# Minibinder substitutions against a Bacillota MPN domain-containing protein

This site on an MPN domain-containing protein from Bacillota posed a problem of mixed chemistry. Its helices displayed nonpolar side chains among charged and polar ones, so a binder had to cover oily surface while accommodating groups that normally face water.

Target sequence: MDNVKTERTKGEKEPKTANRSEKESGLKSIRELPYERFLRFGAENLTEAELLAIIIRTGTKNKSALQLAEEVLQLARYPKEGLLGLYDVTVNQLQGISGIGEVKAVKLKCLAELSMRMSMARAREGLSFSSSGQVAAYFMEMLRHRDTECVVLVCLDAKGQMICERKLSEGSVNMSLISPREIFLAALECRAVNILLVHNHPSGDPTPSSADREITCNVKEAGDSMGIPLLDHIVIGDNRYVSFKEAGLL

Starting minibinder, 93 residues: MAEKDPKKFREGLWMIIGIPIRREKDRKKLDKAIEKMLKNLIEYREELRKMGEEGVKGLDAEYERKLRPFIKEFEDILDKIDKRNKEEDKKNN

Here is the predicted structure of the unmutated complex.
Amino acid sequence: MDNVKTERTKGEKEPKTANRSEKESGLKSIRELPYERFLRFGAENLTEAELLAIIIRTGTKNKSALQLAEEVLQLARYPKEGLLGLYDVTVNQLQGISGIGEVKAVKLKCLAELSMRMSMARAREGLSFSSSGQVAAYFMEMLRHRDTECVVLVCLDAKGQMICERKLSEGSVNMSLISPREIFLAALECRAVNILLVHNHPSGDPTPSSADREITCNVKEAGDSMGIPLLDHIVIGDNRYVSFKEAGLL
Amino acid sequence: MAEKDPKKFREGLWMIIGIPIRREKDRKKLDKAIEKMLKNLIEYREELRKMGEEGVKGLDAEYERKLRPFIKEFEDILDKIDKRNKEEDKKNN
Repeated sequence: MDNVKTERTKGEKEPKTANRSEKESGLKSIRELPYERFLRFGAENLTEAELLAIIIRTGTKNKSALQLAEEVLQLARYPKEGLLGLYDVTVNQLQGISGIGEVKAVKLKCLAELSMRMSMARAREGLSFSSSGQVAAYFMEMLRHRDTECVVLVCLDAKGQMICERKLSEGSVNMSLISPREIFLAALECRAVNILLVHNHPSGDPTPSSADREITCNVKEAGDSMGIPLLDHIVIGDNRYVSFKEAGLL
Repeated sequence: MAEKDPKKFREGLWMIIGIPIRREKDRKKLDKAIEKMLKNLIEYREELRKMGEEGVKGLDAEYERKLRPFIKEFEDILDKIDKRNKEEDKKNN
């Protein structure tokens, strides 16, 4: 897929092209536009440049959208190549390409941001926990540095895979303010089969408080009644954790 | 799940309310809201069973759309009761 332009020599005859060249030149090869190729063959069969060309939509007098897309991909710098370069290039660098103004550059950066967010969401969606240690490891860097208590509800499917993660409190709230009502209404919305609770102690000491024990007991009792069991409650400190299940407190 | 033991599911919903229910009218409103949630959960499970375990992704979105209004109704009833309880407690102090 290209544009025009532009090679040959003789000695080859194919309906695709004998431009002419030299006039090599003269006649552009006829190809389906990326949009039409998408409709006939689906996204999987398009190159990265073709996909970007659809998103860029229009070219200029001198360059097709496909040519602009190819130049965007060439901005990548070692060690990144191709599309991965979009994460690092700036709006100003994109505008260095003749034919890419502010609107197109912003669109390309939005594409990179959406891609990053989708990738992170899929990594969490497929995440499966087989032990309290794995849960703690996953949440340790997210929670260990926080200055306030953060309570996270983890909703799991029948296979133990995380289907959603929901922060129940941020800021100055602590476990004594979290209610079983908030937990189980969120679990119902997510279609949880099982749940986990995870929270941090800003002090760095993961020892469960009396409030932690009380809410855990209430959530376990309600979960057993509603058929959405609490599998564990994990308290994150500074590079340390306590699991209610491992400690025999559950 | 709700369809296997509806009585225990109802008990669980009552366990999570977490505020006093002082009026019989409010208890009846909550009973009705809980029955609506339970009915919709049972219907959703029946639709899944008819379609097989490959439950369509559209049914997952339908589950959220169908259930969310009843969760909101349940929460709205509780918010009103909680506000009234707090006003009554202030008068008694």

All structures and binding outcomes here were predicted by computer, and none was measured. The starting design met the target with helices 1 and 3. Each mutant was made from the best design so far, called the parent sequence, and compared with it.

1. Under E11S, the predicted interface became far weaker. Glu11, in binder helix 1, had only grazed target Ser225, yet with serine there the binder could not be placed reliably. So light a contact did not explain the loss, although serine's lower helix propensity may have contributed. Glu11 was retained.

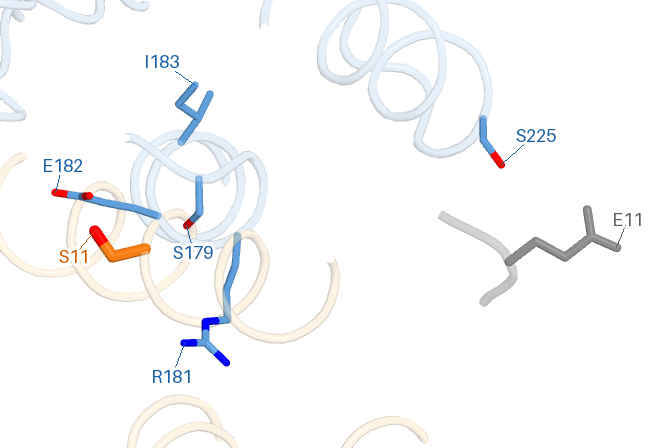
E11S overlaid on the parent pose, with the old side chain in gray, the new one in orange and target residues, including Arg181, Glu182 and Ser225, in blue. Dashes in these pictures mark polar contacts in a single prediction; the discussion ignores those that don't recur across predictions.

2. G12E against the parent sequence gave a large predicted binding advantage to the parent. Gly12 of helix 1 had made a backbone hydrogen bond to target Ser225, and the mutant had no dependable docking position. Having no side chain probably let glycine approach more closely than glutamate could.

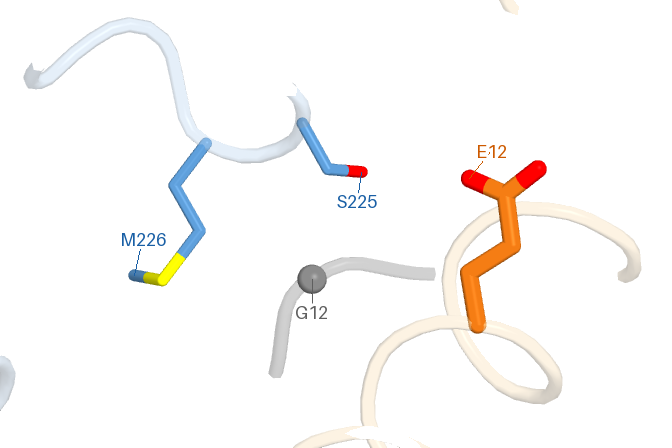
G12E overlaid on the parent pose, beside target Ser225 and Met226.

3. Introducing R22L into the binder sharply decreased its predicted affinity. Arg22 lay in a binder loop with no lasting target contact, so the contacts did not explain why the mutant's placement became uncertain. An effect on the binder's own fold was one possibility. The substitution was dropped.

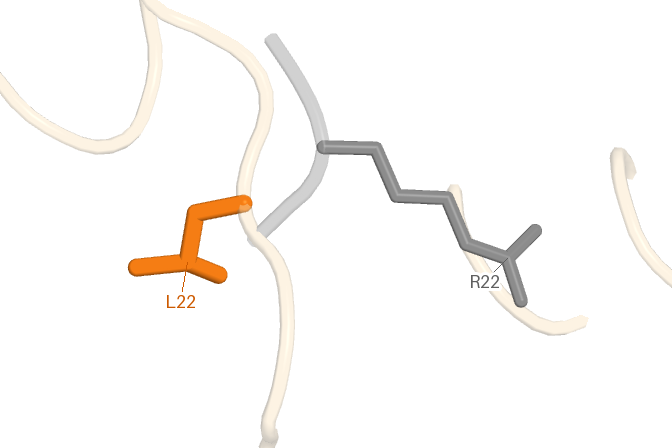
R22L, with no target residue near enough to draw.

4. Predicted binding by the L13M mutant surpassed that of the parent sequence. Leu13 in helix 1 had rested against target Met226, and methionine kept that partner. Its longer, unbranched side chain may have fitted the nonpolar surface more comfortably. L13M was carried forward in the new parent sequence.

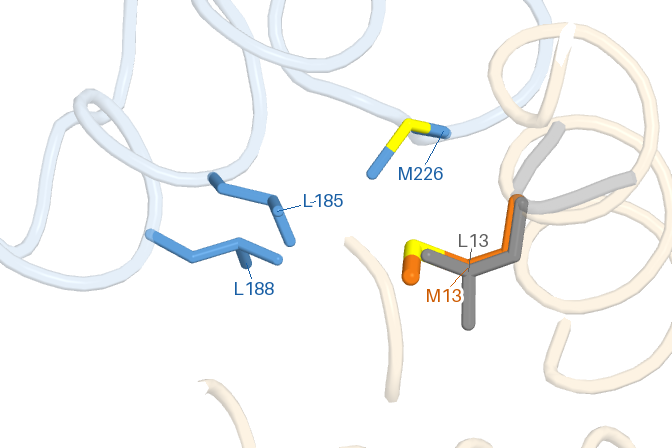
L13M with target Leu185, Leu188 and Met226.

5. With D60N, the modelled interface became weaker. Asp60 in helix 3 had lain against target Arg191 and formed a salt bridge with it. Asparagine, similar in size but neutral, kept the contact and lost the bridge, which suggested that the charge mattered. Asp60 stayed.

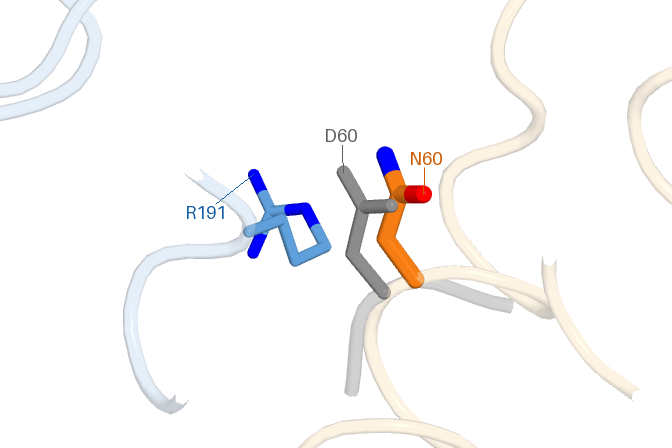
D60N with target Arg191.

6. Between F9N and the parent sequence, predicted binding strongly favored the parent. Phe9 in helix 1 had covered target Leu188 and Met226, whereas the mutant gave no trustworthy complex. A small polar amide was presumably a poor replacement for an aromatic ring against two nonpolar side chains.

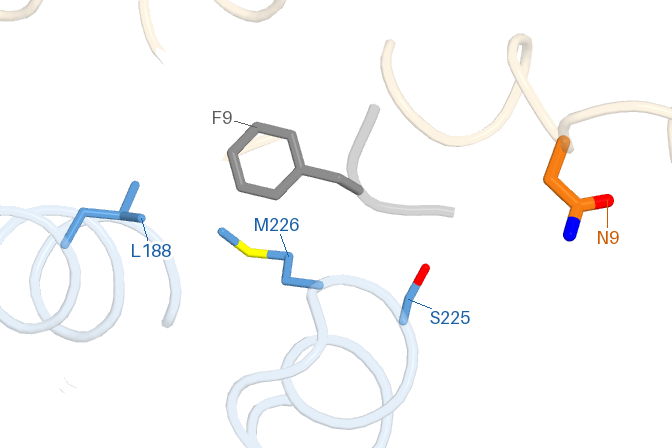
F9N overlaid on the parent pose, near target Leu188, Ser225 and Met226.

7. Introducing F9Y greatly decreased the binder's predicted affinity. Tyrosine preserved the ring that had met target Leu188 and Met226, yet no clear binding arrangement emerged. The added hydroxyl may have lacked room, or been buried without a hydrogen-bond partner.

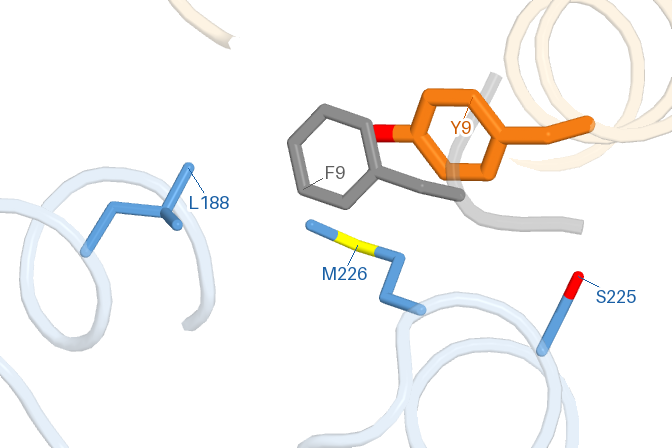
F9Y overlaid on the parent pose, near target Leu188, Ser225 and Met226.

8. Computed binding by the F9V mutant trailed far behind that of the parent sequence. Valine was nonpolar, but probably too short to span target Leu188 and Met226, and docking was again uncertain. Together, the substitutions at binder position 9 suggested a need for both size and a wholly nonpolar side chain. Phe9 was kept.

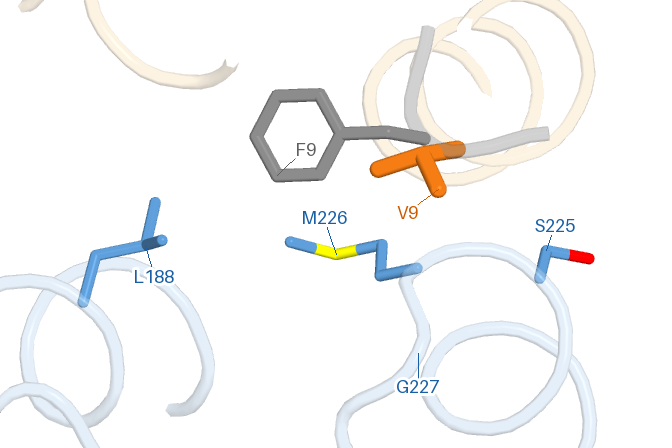
F9V with target Leu188, Ser225, Met226 and Gly227.

9. Under I16T, the predicted interface weakened greatly. Ile16 in helix 1 had nestled among target Pro180, Arg181, Phe184 and Met226, and the mutant had no well-defined bound position. Threonine kept the branching of isoleucine, but likely underfilled this mostly nonpolar patch while bringing a hydroxyl into it. Ile16 remained.

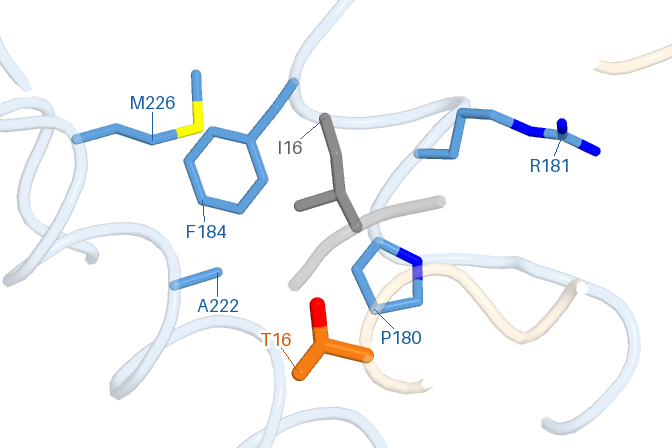
I16T overlaid on the parent pose, among target Pro180, Arg181, Phe184 and Met226.

10. L67M against the parent sequence gave the predicted binding advantage to the mutant. Leu67 in helix 3 had pressed against target Leu188 and Glu189, which methionine only brushed. Elsewhere, binder Met13 and Tyr63 gained packing against target Leu188, and binder Arg45 gained a hydrogen bond to the backbone of target Ala192. The benefit may therefore have been indirect, with a flexible side chain letting other residues settle closer. L67M joined L13M in the parent sequence.

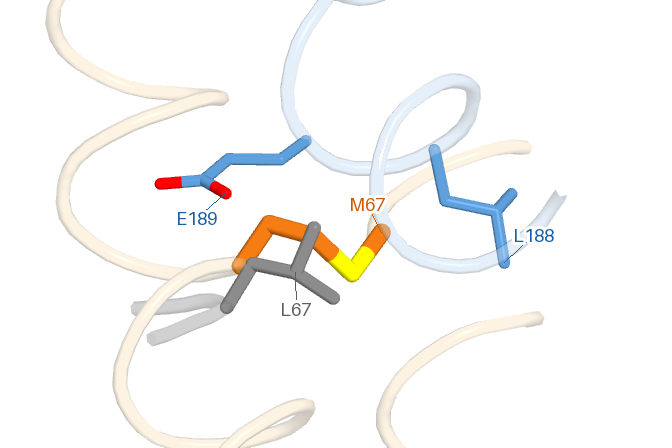
L67M with target Leu188 and Glu189.

11. Introducing R45I left predicted affinity about the same. The hydrogen bond from Arg45, in helix 2, to the backbone of target Ala192 disappeared, and isoleucine made no regular target contact. Binder Lys4 meanwhile gained a hydrogen bond to the backbone of target Gly227. Either the lost bond mattered little or the new one offset it. The parent sequence kept Arg45.

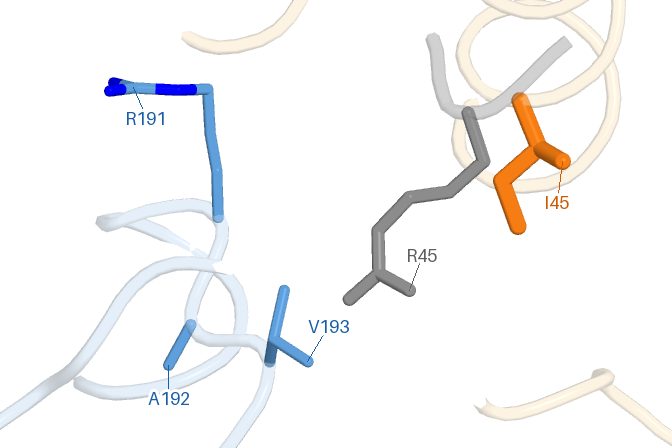
R45I with target Arg191, Ala192 and Val193.

12. Predicted binding by the M51Y mutant resembled that of the parent sequence. Neither methionine nor tyrosine at this helix 2 position touched the target consistently, so the ring apparently had nothing to add at the interface. It was not carried forward.

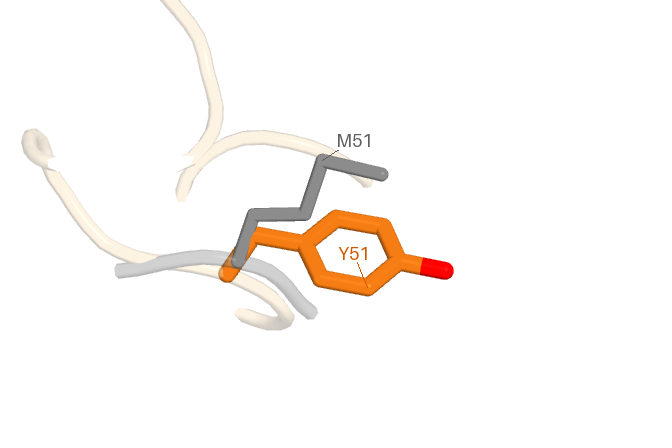
M51Y, with no target residue near enough to draw.

13. With M13Q, the modelled interface became much weaker. Binder Met13 by now lay against both Leu188 and Met226 of the target, and the mutant could not be docked with confidence. Glutamine offered similar length and flexibility, so its polar amide was the likely problem.

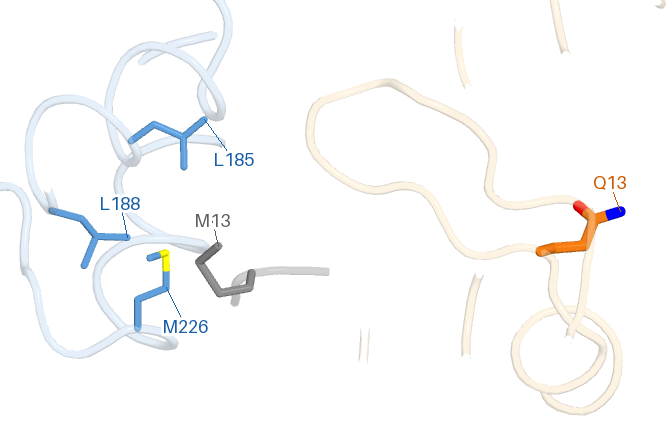
M13Q overlaid on the parent pose, near target Leu185, Leu188 and Met226.

14. K8L and the parent sequence roughly tied in predicted binding. Lys8 in helix 1 had touched target Ser225 and made a backbone hydrogen bond to it, and leucine did both as well. The positive charge thus seemed dispensable, but with no gain, Lys8 stayed.

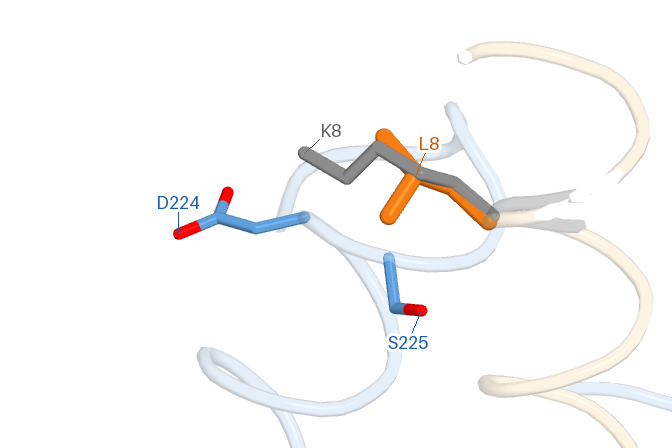
K8L with target Asp224 and Ser225.

15. Introducing F74R steeply decreased predicted affinity. Phe74 in helix 3 had leaned on target Leu185, and the mutant found no reliable binding position. Arginine probably put a charge against that nonpolar side chain, and may also have been repelled by nearby target Arg181. Phe74 was retained.

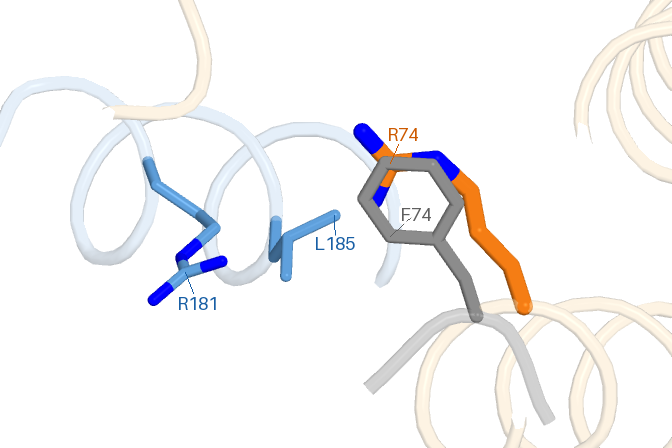
F74R overlaid on the parent pose, beside target Arg181 and Leu185.

16. Computed binding by the M13H mutant fell far short of that of the parent sequence. Where binder Met13 had spanned target Leu188 and Met226, histidine offered a rigid, polar ring, and the complex became uncertain. With leucine workable, methionine better and both polar replacements far worse, this position appeared to need a nonpolar side chain. Met13 was kept.

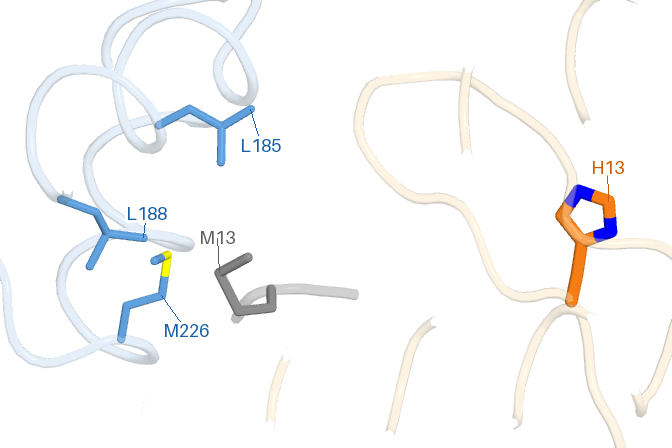
M13H overlaid on the parent pose, near target Leu185, Leu188 and Met226.

17. Under D60N, now made in the parent sequence carrying L13M+L67M, the predicted interface again became weaker. Binder Asn60 still touched target Arg191 but lacked the salt bridge. The same result in both backgrounds supported a role for the negative charge, and Asp60 remained.

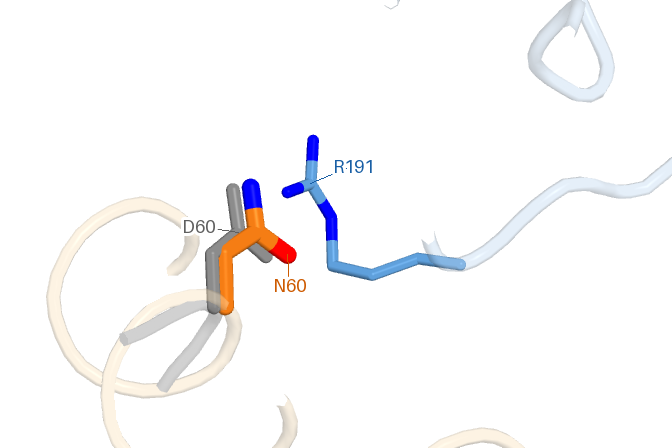
D60N beside target Arg191.

The best design overall was L13M+L67M. It was predicted to bind far better than the starting design, and its interface was modelled with confidence.

Final sequence: MAEKDPKKFREGMWMIIGIPIRREKDRKKLDKAIEKMLKNLIEYREELRKMGEEGVKGLDAEYERKMRPFIKEFEDILDKIDKRNKEEDKKNN

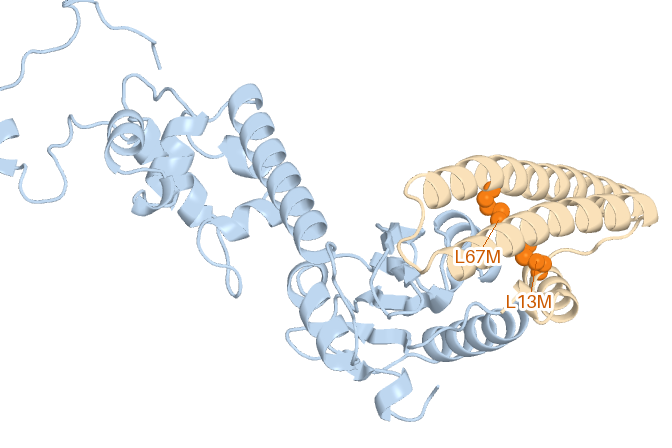
The whole final complex, with the target in pale blue, the binder in pale orange and the side chains that differ from the start as orange spheres.

The predictions favored a binder with a closely fitted nonpolar center. On binder helix 1, this meant phenylalanine at position 9 and methionine at 13 over target Leu188 and Met226, isoleucine at 16 against target Pro180, Arg181 and Phe184, and glycine at 12 beside target Ser225. On helix 3, it meant phenylalanine at 74 against target Leu185, and methionine rather than leucine at 67, despite its light contact. Among the charged contacts, an acid at binder position 60 was favored opposite target Arg191. Binder Glu64 and Arg68 also formed salt bridges, with target Arg191 and Glu189 respectively, but neither was varied.

Binder positions 8, 45 and 51 each tolerated the one substitution tried. The predictions argued against polar or charged side chains at binder positions 9, 13, 16 and 74, a smaller side chain at 9, a bulky acid at 12 and loss of the charge at 60. They also favored keeping binder Glu11 and Arg22, whose replacement was costly even though they had little or no contact with the target.